The target is a DUF4843 domain-containing protein from Cyclobacteriaceae.

Target sequence: MKNLIIRYLSVFFFIITSACSEDDNPDPPLKYFYGNYNLQAITGGISMDFNNNGQSSPNLLSEIEELQGELTIRMAFTNDNTEEMNFSIMEANVQTEFEGVPIIRFSPLPIRTFVTFDQQKDEFILREQIPSVLENAEFQQIVLVDQLTLDITYSQRMYNYLTDQWLIIPVTYRFVRGLLS

Starting antibody Fv, with its heavy (HC) and light (LC) chains each numbered sequentially: VH: QVQLVQSGAEVKKPGSSVKVSCKASGGPYRSPVVSWVRQAPGQGLEWMGGIDLTSGTTNYAQKFQGRVTITADESTSTAYMELSSLRSEDTAVYYCARVIRLGSSSSSGRIKIKSIWGQGTTVTVSS VL: QSALTQPASVSASPGQSITISCTGTSSDVGLLSKVSWYQQHPGKAPKLLIFDVSFRPSGVSHRFSGSKSGNTASLTISGLQAEDEADYYCASHLSPLSKVFGTGTKVTVL

A model of the two together, with the target as the first chain:
């Protein structure tokens, strides 16, 4: 895996130097942010005890026992400089309760977005979201952190086992693009 | 690692009262409810009542209403059950119980719970 | 009186499956909405096996399962083993501060 990332970075550097010529490649150039992205990290903007281990942490990925590592972004080109970006966020819900102790389950909530890329800010501007209204989450930002990395942030309702409180916090999903063919 | 340690055995006369303590050790409390359960010799489990440590709210089984008082002292992490007007039928082992969360920093764990019981306090009521 | 009735005893041979019933009266249907099951070996405090009808705490063998149908909750022990010989209690929870135990069932492994 590390070798694939290194090779991809080398290819990207070569592509940049070729783009200076503006030659007509046989196929039209893909936007460099296209591809399939895999979840790398989920980070809370506030540290809290997400998994009932008695310690506060900003790291949710290591705390979600049912996460399979299958959270991905699928991007699809549209006709009008709009990108379709499909992904899931992790929703925290009360599964059950026993003698005053809530049992929190995380489940993926699929989201379809239609976005436009702002090249000056390296940011995707939200045009439409399906579902358009989320009960326990609110869109904040999609940022292209580097050529391989997207950060997607939602304000989400999360449970802190240390304080026994529900809080609305920013939650950032870091997705890393896999190797292009 | 969380333990519930109860006060020692007691021998009481009919008409007197007993107060059993239940001290939590080994970590901070993370469950709001303390329950009290008794078991007479050769008999089944009998719920007596409980306290919600967050609100101080108590609830008692109808059979014990008026004779049982459940309290807690946050400063010592100790809950108490007092049973008054003792009778020979109150001879039993008295347990306190709480639900705790089994904490782990590993990414492999589901939210884990366990019911933790004290060692039991034998109360003998005899004349 | 106990609101929850269990059979007084059940016996079976190693490897067999048994089911223990826990029944309320028809007026007790709400009492069986959240049911837990406890195992108690002689001289020891009870151990939680099942909560909220069918949830199994971590560390409890997958051989234990719970279910509910109508006004009856059931605990099933599959692949019966010698260490399963114990007393078993159901309990009903109307609220976090309310619990009613069943009459108890002695399981004997033949």
């Amino acid at each position: 895996m590390k070798n694939l990332i290194i090779r991809y970075l080398s290819v990207f550097f070569f592509i940049i130097t070729s783009a200076c010529s503006e030659d007509d490649n046989p196929d039209p150039p893909l936007k460099y942010f296209y591809g399939n992205y895999n979840l790398q990290a989920i980070t809370g903007g506030i540290s809290m005890d997400f998994n009932n281990n008695g310690q506060s942490s900003p790291n949710l990925l290591s705390e979600i026992e049912e996460l399979q590592g299958e959270l991905t972004i699928r991007m699809a080109f549209t006709n009008d400089n709009t990108e379709e970006m499909n992904f899931s966020i992790m929703e925290a819900n009360v599964q059950t309760e026993f003698e005053g102790v809530p049992i929190i389950r995380f489940s993926p909530l699929p989201i379809r977005t239609f976005v436009t890329f702002d090249q000056q800010k390296d940011e995707f501007i939200l045009r439409e979201q399906i579902p358009s209204v989320l009960e326990n989450a609110e869109f904040q930002q999609i940022v292209l952190v580097d050529q391989l990395t997207l950060d997607i942030t939602y304000s989400q309702r999360m449970y802190n086992y240390l304080t026994d409180q529900w809080l609305i916090i920013p939650v950032t999903y870091r997705f890393v693009r896999g190797l292009l063919s | 690692q969380v333990q519930l340690v109860q006060s020692g055995a007691e021998v009481k006369k009919p008409g007197s009262s007993v107060k059993v303590s239940c001290k939590a050790s080994g970590g901070p409390y993370r469950s709001p409810v303390v329950s009290w359960v008794r078991q007479a010799p050769g008999q089944g489990l009998e719920w007596m009542g409980g306290i919600d440590l967050t609100s101080g709210t108590t609830n008692y089984a109808q059979k014990f209403q008026g004779r049982v008082t459940i309290t807690a002292d946050e400063s010592t992490s100790t809950a108490y059950m007092e049973l008054s007007s003792l009778r020979s039928e109150d001879t039993a082992v008295y347990y306190c119980a709480r639900v705790i969360r089994l904490g782990s920093s590993s990414s492999s764990g589901r939210i884990k719970i366990k019911s933790i019981w004290g060692q039991g306090t034998t109360v003998t009521v005899s004349s | 009186q106990s609101a929850l009735t269990q059979p007084a005893s059940v016996s079976a041979s190693p490897g067999q499956s048994i089911t223990i019933s826990c029944t309320g009266t028809s007026s007790d249907v709400g009492l069986l909405s959240k049911v837990s099951w406890y195992q108690q070996h002689p001289g020891k405090a009870p151990k939680l096996l099942i909560f909220d009808v069918s949830f199994r705490p971590s560390g409890v063998s997958h051989r234990f399962s719970g279910s509910k149908s109508g006004n009856t909750a059931s605990l099933t022990i599959s692949g019966l083993q010698a260490e399963d010989e114990a007393d078993y209690y159901c309990a009903s929870h109307l609220s976090p501060l309310s619990k009613v135990f069943g009459t108890g069932t002695k399981v004997t492994v033949l």

All structures and binding outcomes here are computed predictions, not measurements.

Q: What does LC F55->R, in CDR-L2, do to the starting design?

A: It is predicted to impair binding. The phenylalanine rests against target Q95 and T96, whereas with arginine the antibody cannot be placed reliably. A flexible, charged side chain is probably a poor substitute for a flat ring on this strand. The starting design remains the reference, the best so far, on which each new swap is made.

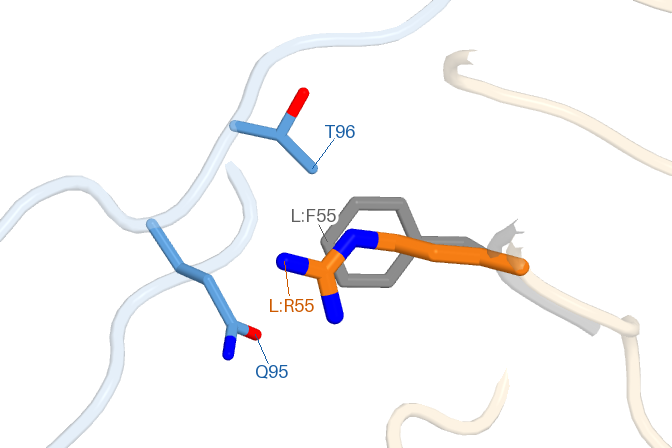
LC F55->R beside target Q95 and T96, with the old side chain gray, the new one orange and target residues blue. In every panel, a dashed line is a polar contact in that particular model; the description keeps to bonds found in a majority of the models.

Q: How does HC V99->Y fare in CDR-H3?

A: The modelled interaction gets weaker. Valine nestles against target F98, E99 and V101. The tyrosine variant yields no trustworthy arrangement to inspect, but its ring may be too large for the space.

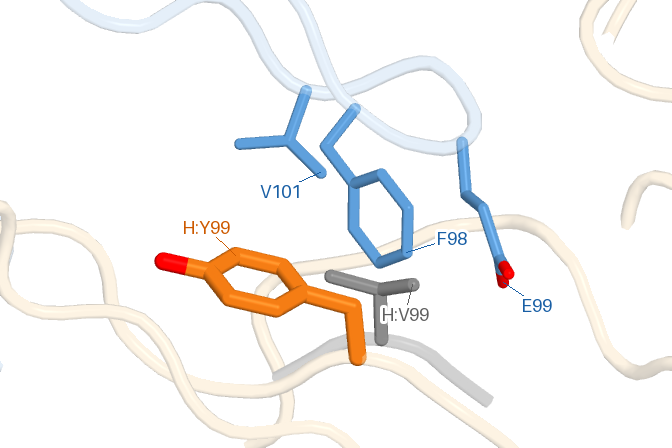
HC V99->Y with target F98, E99 and V101.

Q: What about LC F51->W, in the framework?

A: This swap is predicted to be deleterious. Although outside the CDRs, the phenylalanine lies against target T96, F98 and I103. With tryptophan the binding geometry becomes uncertain, suggesting that aromatic character is not enough and that size and shape matter.

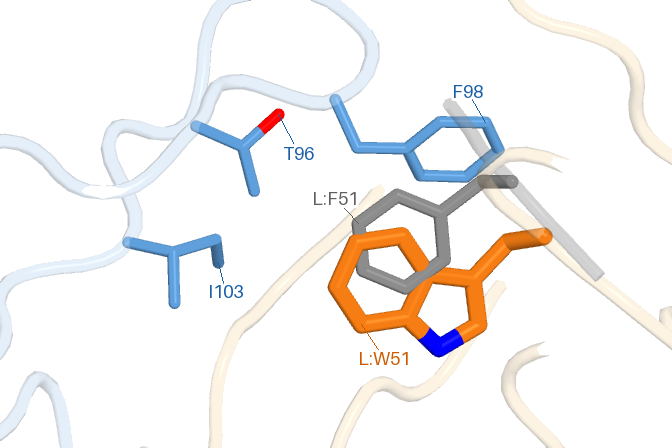
LC F51->W with target T96, F98 and I103.

Q: What follows from HC S104->W, in CDR-H3?

A: It is predicted to diminish binding. Serine only grazes target N51, N53 and E63, and the variant settles into no convincing complex. A bulky, largely nonpolar ring plausibly suits these polar surroundings poorly.

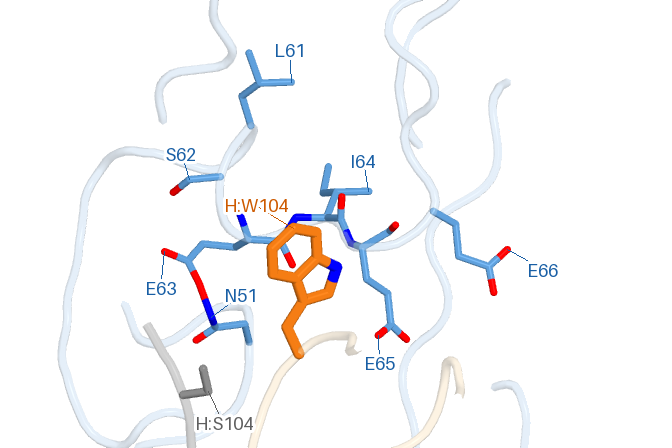
HC S104->W, overlaid on the earlier design's pose, near target N51 and L61 through E66.

Q: And its neighbour, HC G103->P?

A: The modelled interaction gets stronger. Glycine brushes target N52, and proline brushes N52 and N53. The more telling changes are on either side: the backbones of HC L102 and S104 now hydrogen-bond to target N52, although LC P96 loses contact with target G100. Proline restricts backbone motion, so it may hold the loop in a shape that offers those bonds. This variant becomes the reference.

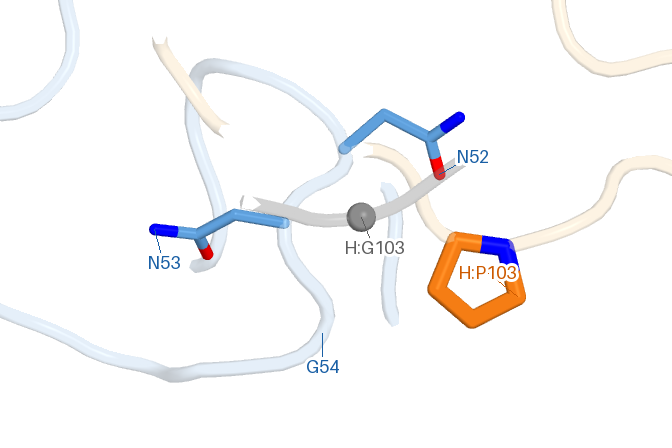
HC G103->P with target N52, N53 and G54.

Q: What happens with HC Y29->V, in CDR-H1?

A: The swap is predicted to improve binding, and it joins the reference. Neither tyrosine nor valine keeps up any contact with the target, so the contacts leave this result unexplained.

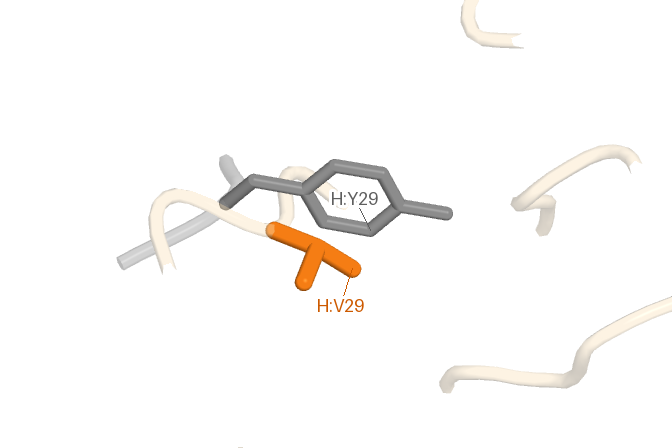
HC Y29->V, with no target residue near enough to draw.

Q: Back in the framework, what does LC F51->L do?

A: It is predicted to impair binding. In the current reference, phenylalanine touches target T96 and F98, while leucine reaches only F98. LC F55 also loses target Q95 and T96, and LC K34 trades its salt bridge with target E97 for a hydrogen bond to that residue's backbone. A new contact between LC H93 and target E99 evidently does not compensate. Since tryptophan also fares worse, phenylalanine seems to have the shape this site prefers.

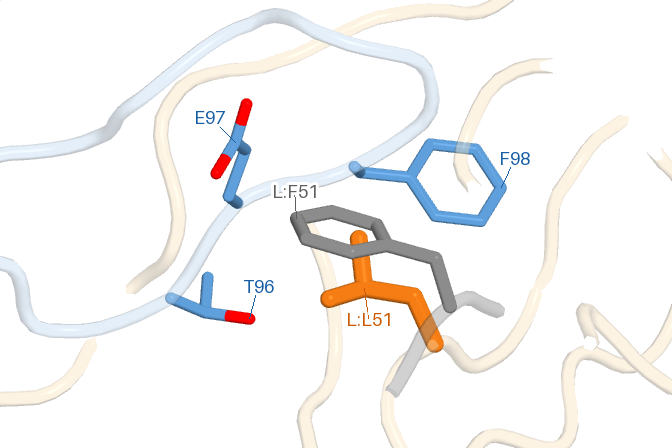
LC F51->L with target T96, E97 and F98.

Q: How does the design respond to HC K112->G, in CDR-H3?

A: This swap is predicted to boost binding. Lysine makes only glancing contact with target N52, but glycine hydrogen-bonds to it through the backbone. Elsewhere, HC R30 settles against target T163 and bonds to its backbone, and HC R101 gains a hydrogen bond to target Y159, while LC S36 eases away from target F98. Glycine's small size and flexibility may let the loop approach more closely. The swap is carried forward in the reference.

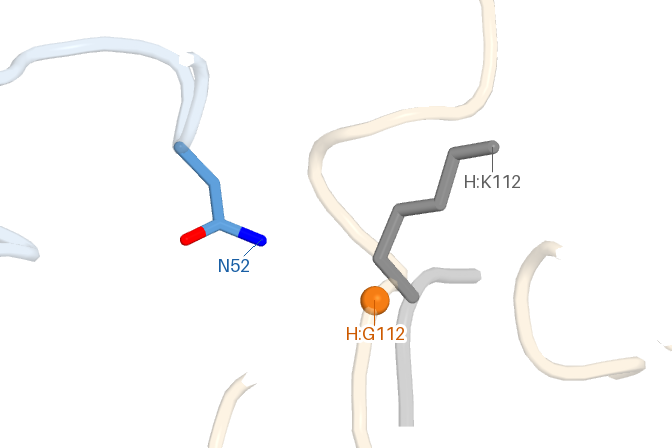
HC K112->G beside target N52.

Q: At the same position, what comes of HC G112->R?

A: The modelled interaction weakens, so glycine stays. Arginine merely skims target N52, and the backbone bonds to it from HC positions 112 and 109 disappear. HC P103 loses target G54, and HC R30 loses its bond to target T163, though LC S36 regains target F98. Lysine and arginine tell the same story: a long, positive side chain here appears to hinder the backbone's approach.

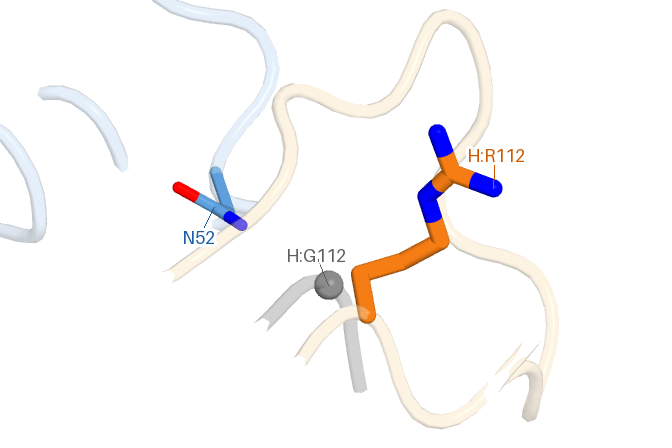
HC G112->R beside target N52.

Q: What is the effect of LC S36->K, in CDR-L1?

A: It is predicted to be strongly deleterious. Serine sits at the edge of target F98, and lysine presses against it. HC I111 and I113 gain hydrophobic contacts too, but LC K34 loses its salt bridge to target E97, and HC G109 its bond to target N52. A likely cost is confining a long, charged side chain beside a hydrophobic ring. Added contact need not mean a better fit.

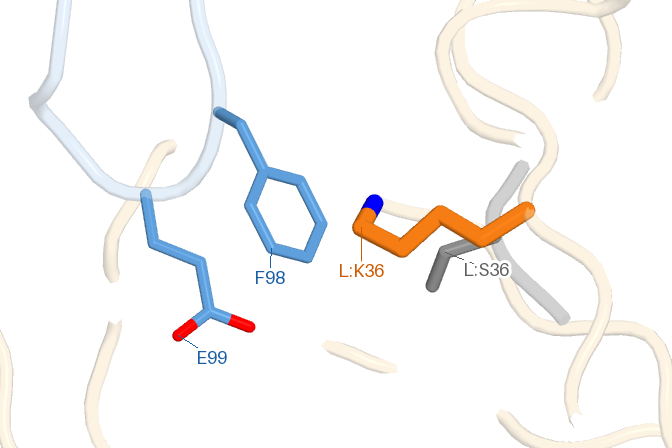
LC S36->K with target F98 and E99.

Q: This round tries HC R101->Y, in CDR-H3. Which way does it go?

A: The modelled interaction gets weaker. Tyrosine preserves much of what arginine does, leaning on target V101 and Y161 and hydrogen-bonding to target Y159 and the P102 backbone. It even adds packing against target N52 and Y159. Being neutral, however, it cannot keep the salt bridge to target D164. That is the likeliest cause, although the bond from HC G109 to target N52 also goes.

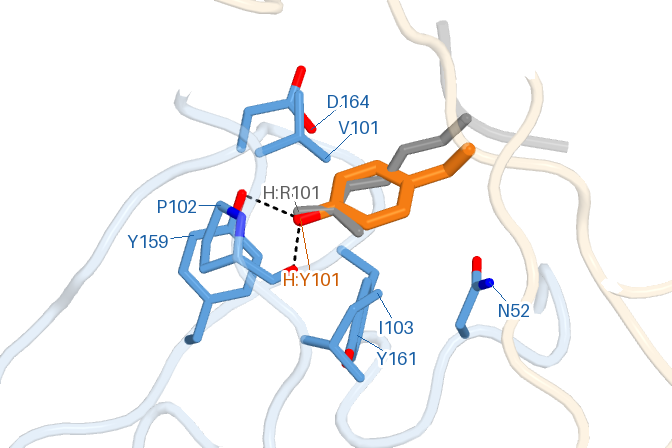
HC R101->Y among target N52, V101, P102, Y159, Y161 and D164.

Q: Returning to CDR-L2, what about LC F55->T?

A: It is predicted to diminish binding. The ring covers target Q95 and T96, whereas threonine makes no lasting contact, and LC F51 slips off target T96 and E97 as well. Together with the arginine result, this suggests that the strand favors a broad, flat partner.

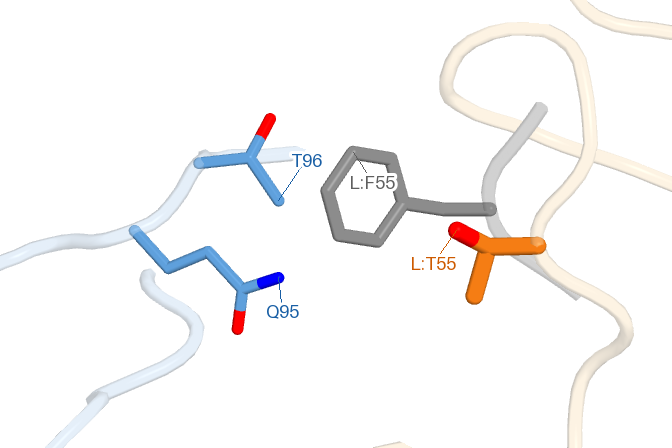
LC F55->T with target Q95 and T96.

Q: How does HC R110->T play out in CDR-H3?

A: It is predicted to be roughly neutral, and the reference keeps arginine. That arginine hydrogen-bonds to target Q95 and the I104 backbone, while threonine has no consistent partner. Either those bonds contribute little, or new contacts, such as HC I111 against target I103, offset their loss.

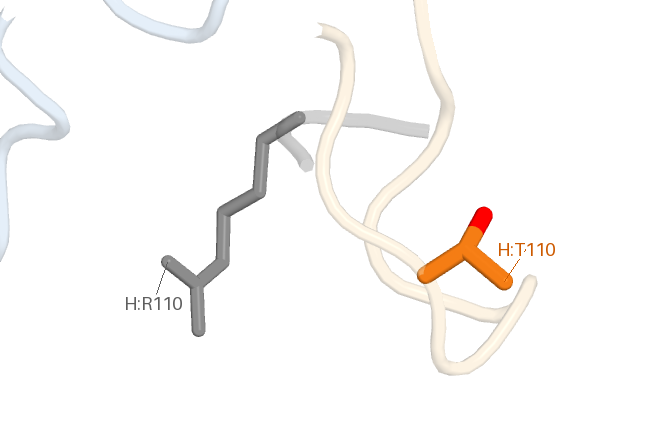
HC R110->T, with the old binder overlaid on the new pose and no target residue near enough to draw.

Q: And HC R30->E, in CDR-H1?

A: The modelled interaction gets much weaker. Arginine lies against target T163, hydrogen-bonds to the backbones of target L162 and T163, and forms a salt bridge with target D164. Glutamate gives all this up and puts a negative charge close to that aspartate. Repulsion probably compounds the lost attraction, and CDR-H3 also sheds contacts with target N52 and G54.

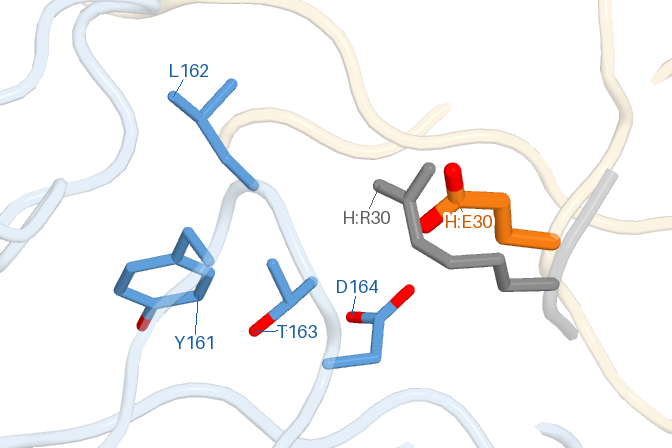
HC R30->E with target Y161, L162, T163 and D164.

The best design overall carries HC Y29->V, G103->P and K112->G. It is predicted to bind far better than the start, with moderate confidence in the modelled interface.

Final sequence: VH: QVQLVQSGAEVKKPGSSVKVSCKASGGPVRSPVVSWVRQAPGQGLEWMGGIDLTSGTTNYAQKFQGRVTITADESTSTAYMELSSLRSEDTAVYYCARVIRLPSSSSSGRIGIKSIWGQGTTVTVSS VL: QSALTQPASVSASPGQSITISCTGTSSDVGLLSKVSWYQQHPGKAPKLLIFDVSFRPSGVSHRFSGSKSGNTASLTISGLQAEDEADYYCASHLSPLSKVFGTGTKVTVL

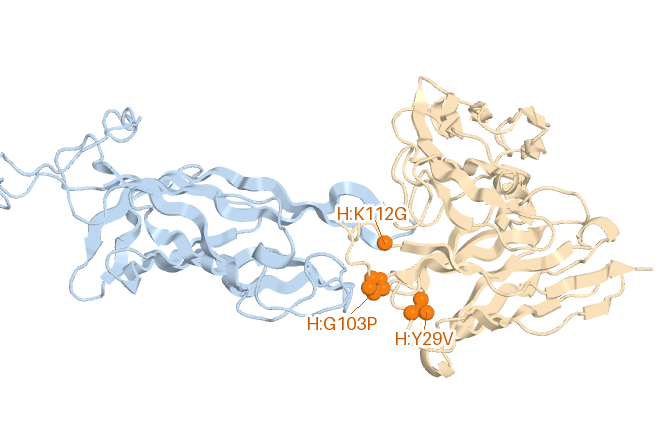
The whole final complex, with the target pale blue, the binder pale orange and side chains that differ from the start as orange spheres.

So what does this target want from a binder? Along target Q95 to I103, the predictions favor closely fitted hydrophobic side chains: phenylalanines at LC 51 and 55 and a compact valine at HC 99. Beside them, LC K34 and K99 pair with target E97 and E99, though neither lysine is tested directly. Near target D164, the predictions favor positive charge, supplied by arginines at HC 30 and 101. At target N52, they favor a CDR-H3 that bonds through its backbone, with proline at HC 103 and glycine at HC 112. Valine is preferred to tyrosine at HC 29 for no evident reason, and HC 110 tolerates threonine.

The same predictions argue against large rings at HC 99 or 104, replacing either LC phenylalanine, giving up the charge at HC 101, and long, positive side chains at HC 112. Above all, they disfavor lysine at LC 36, against target F98, and a negative charge at HC 30, facing target D164.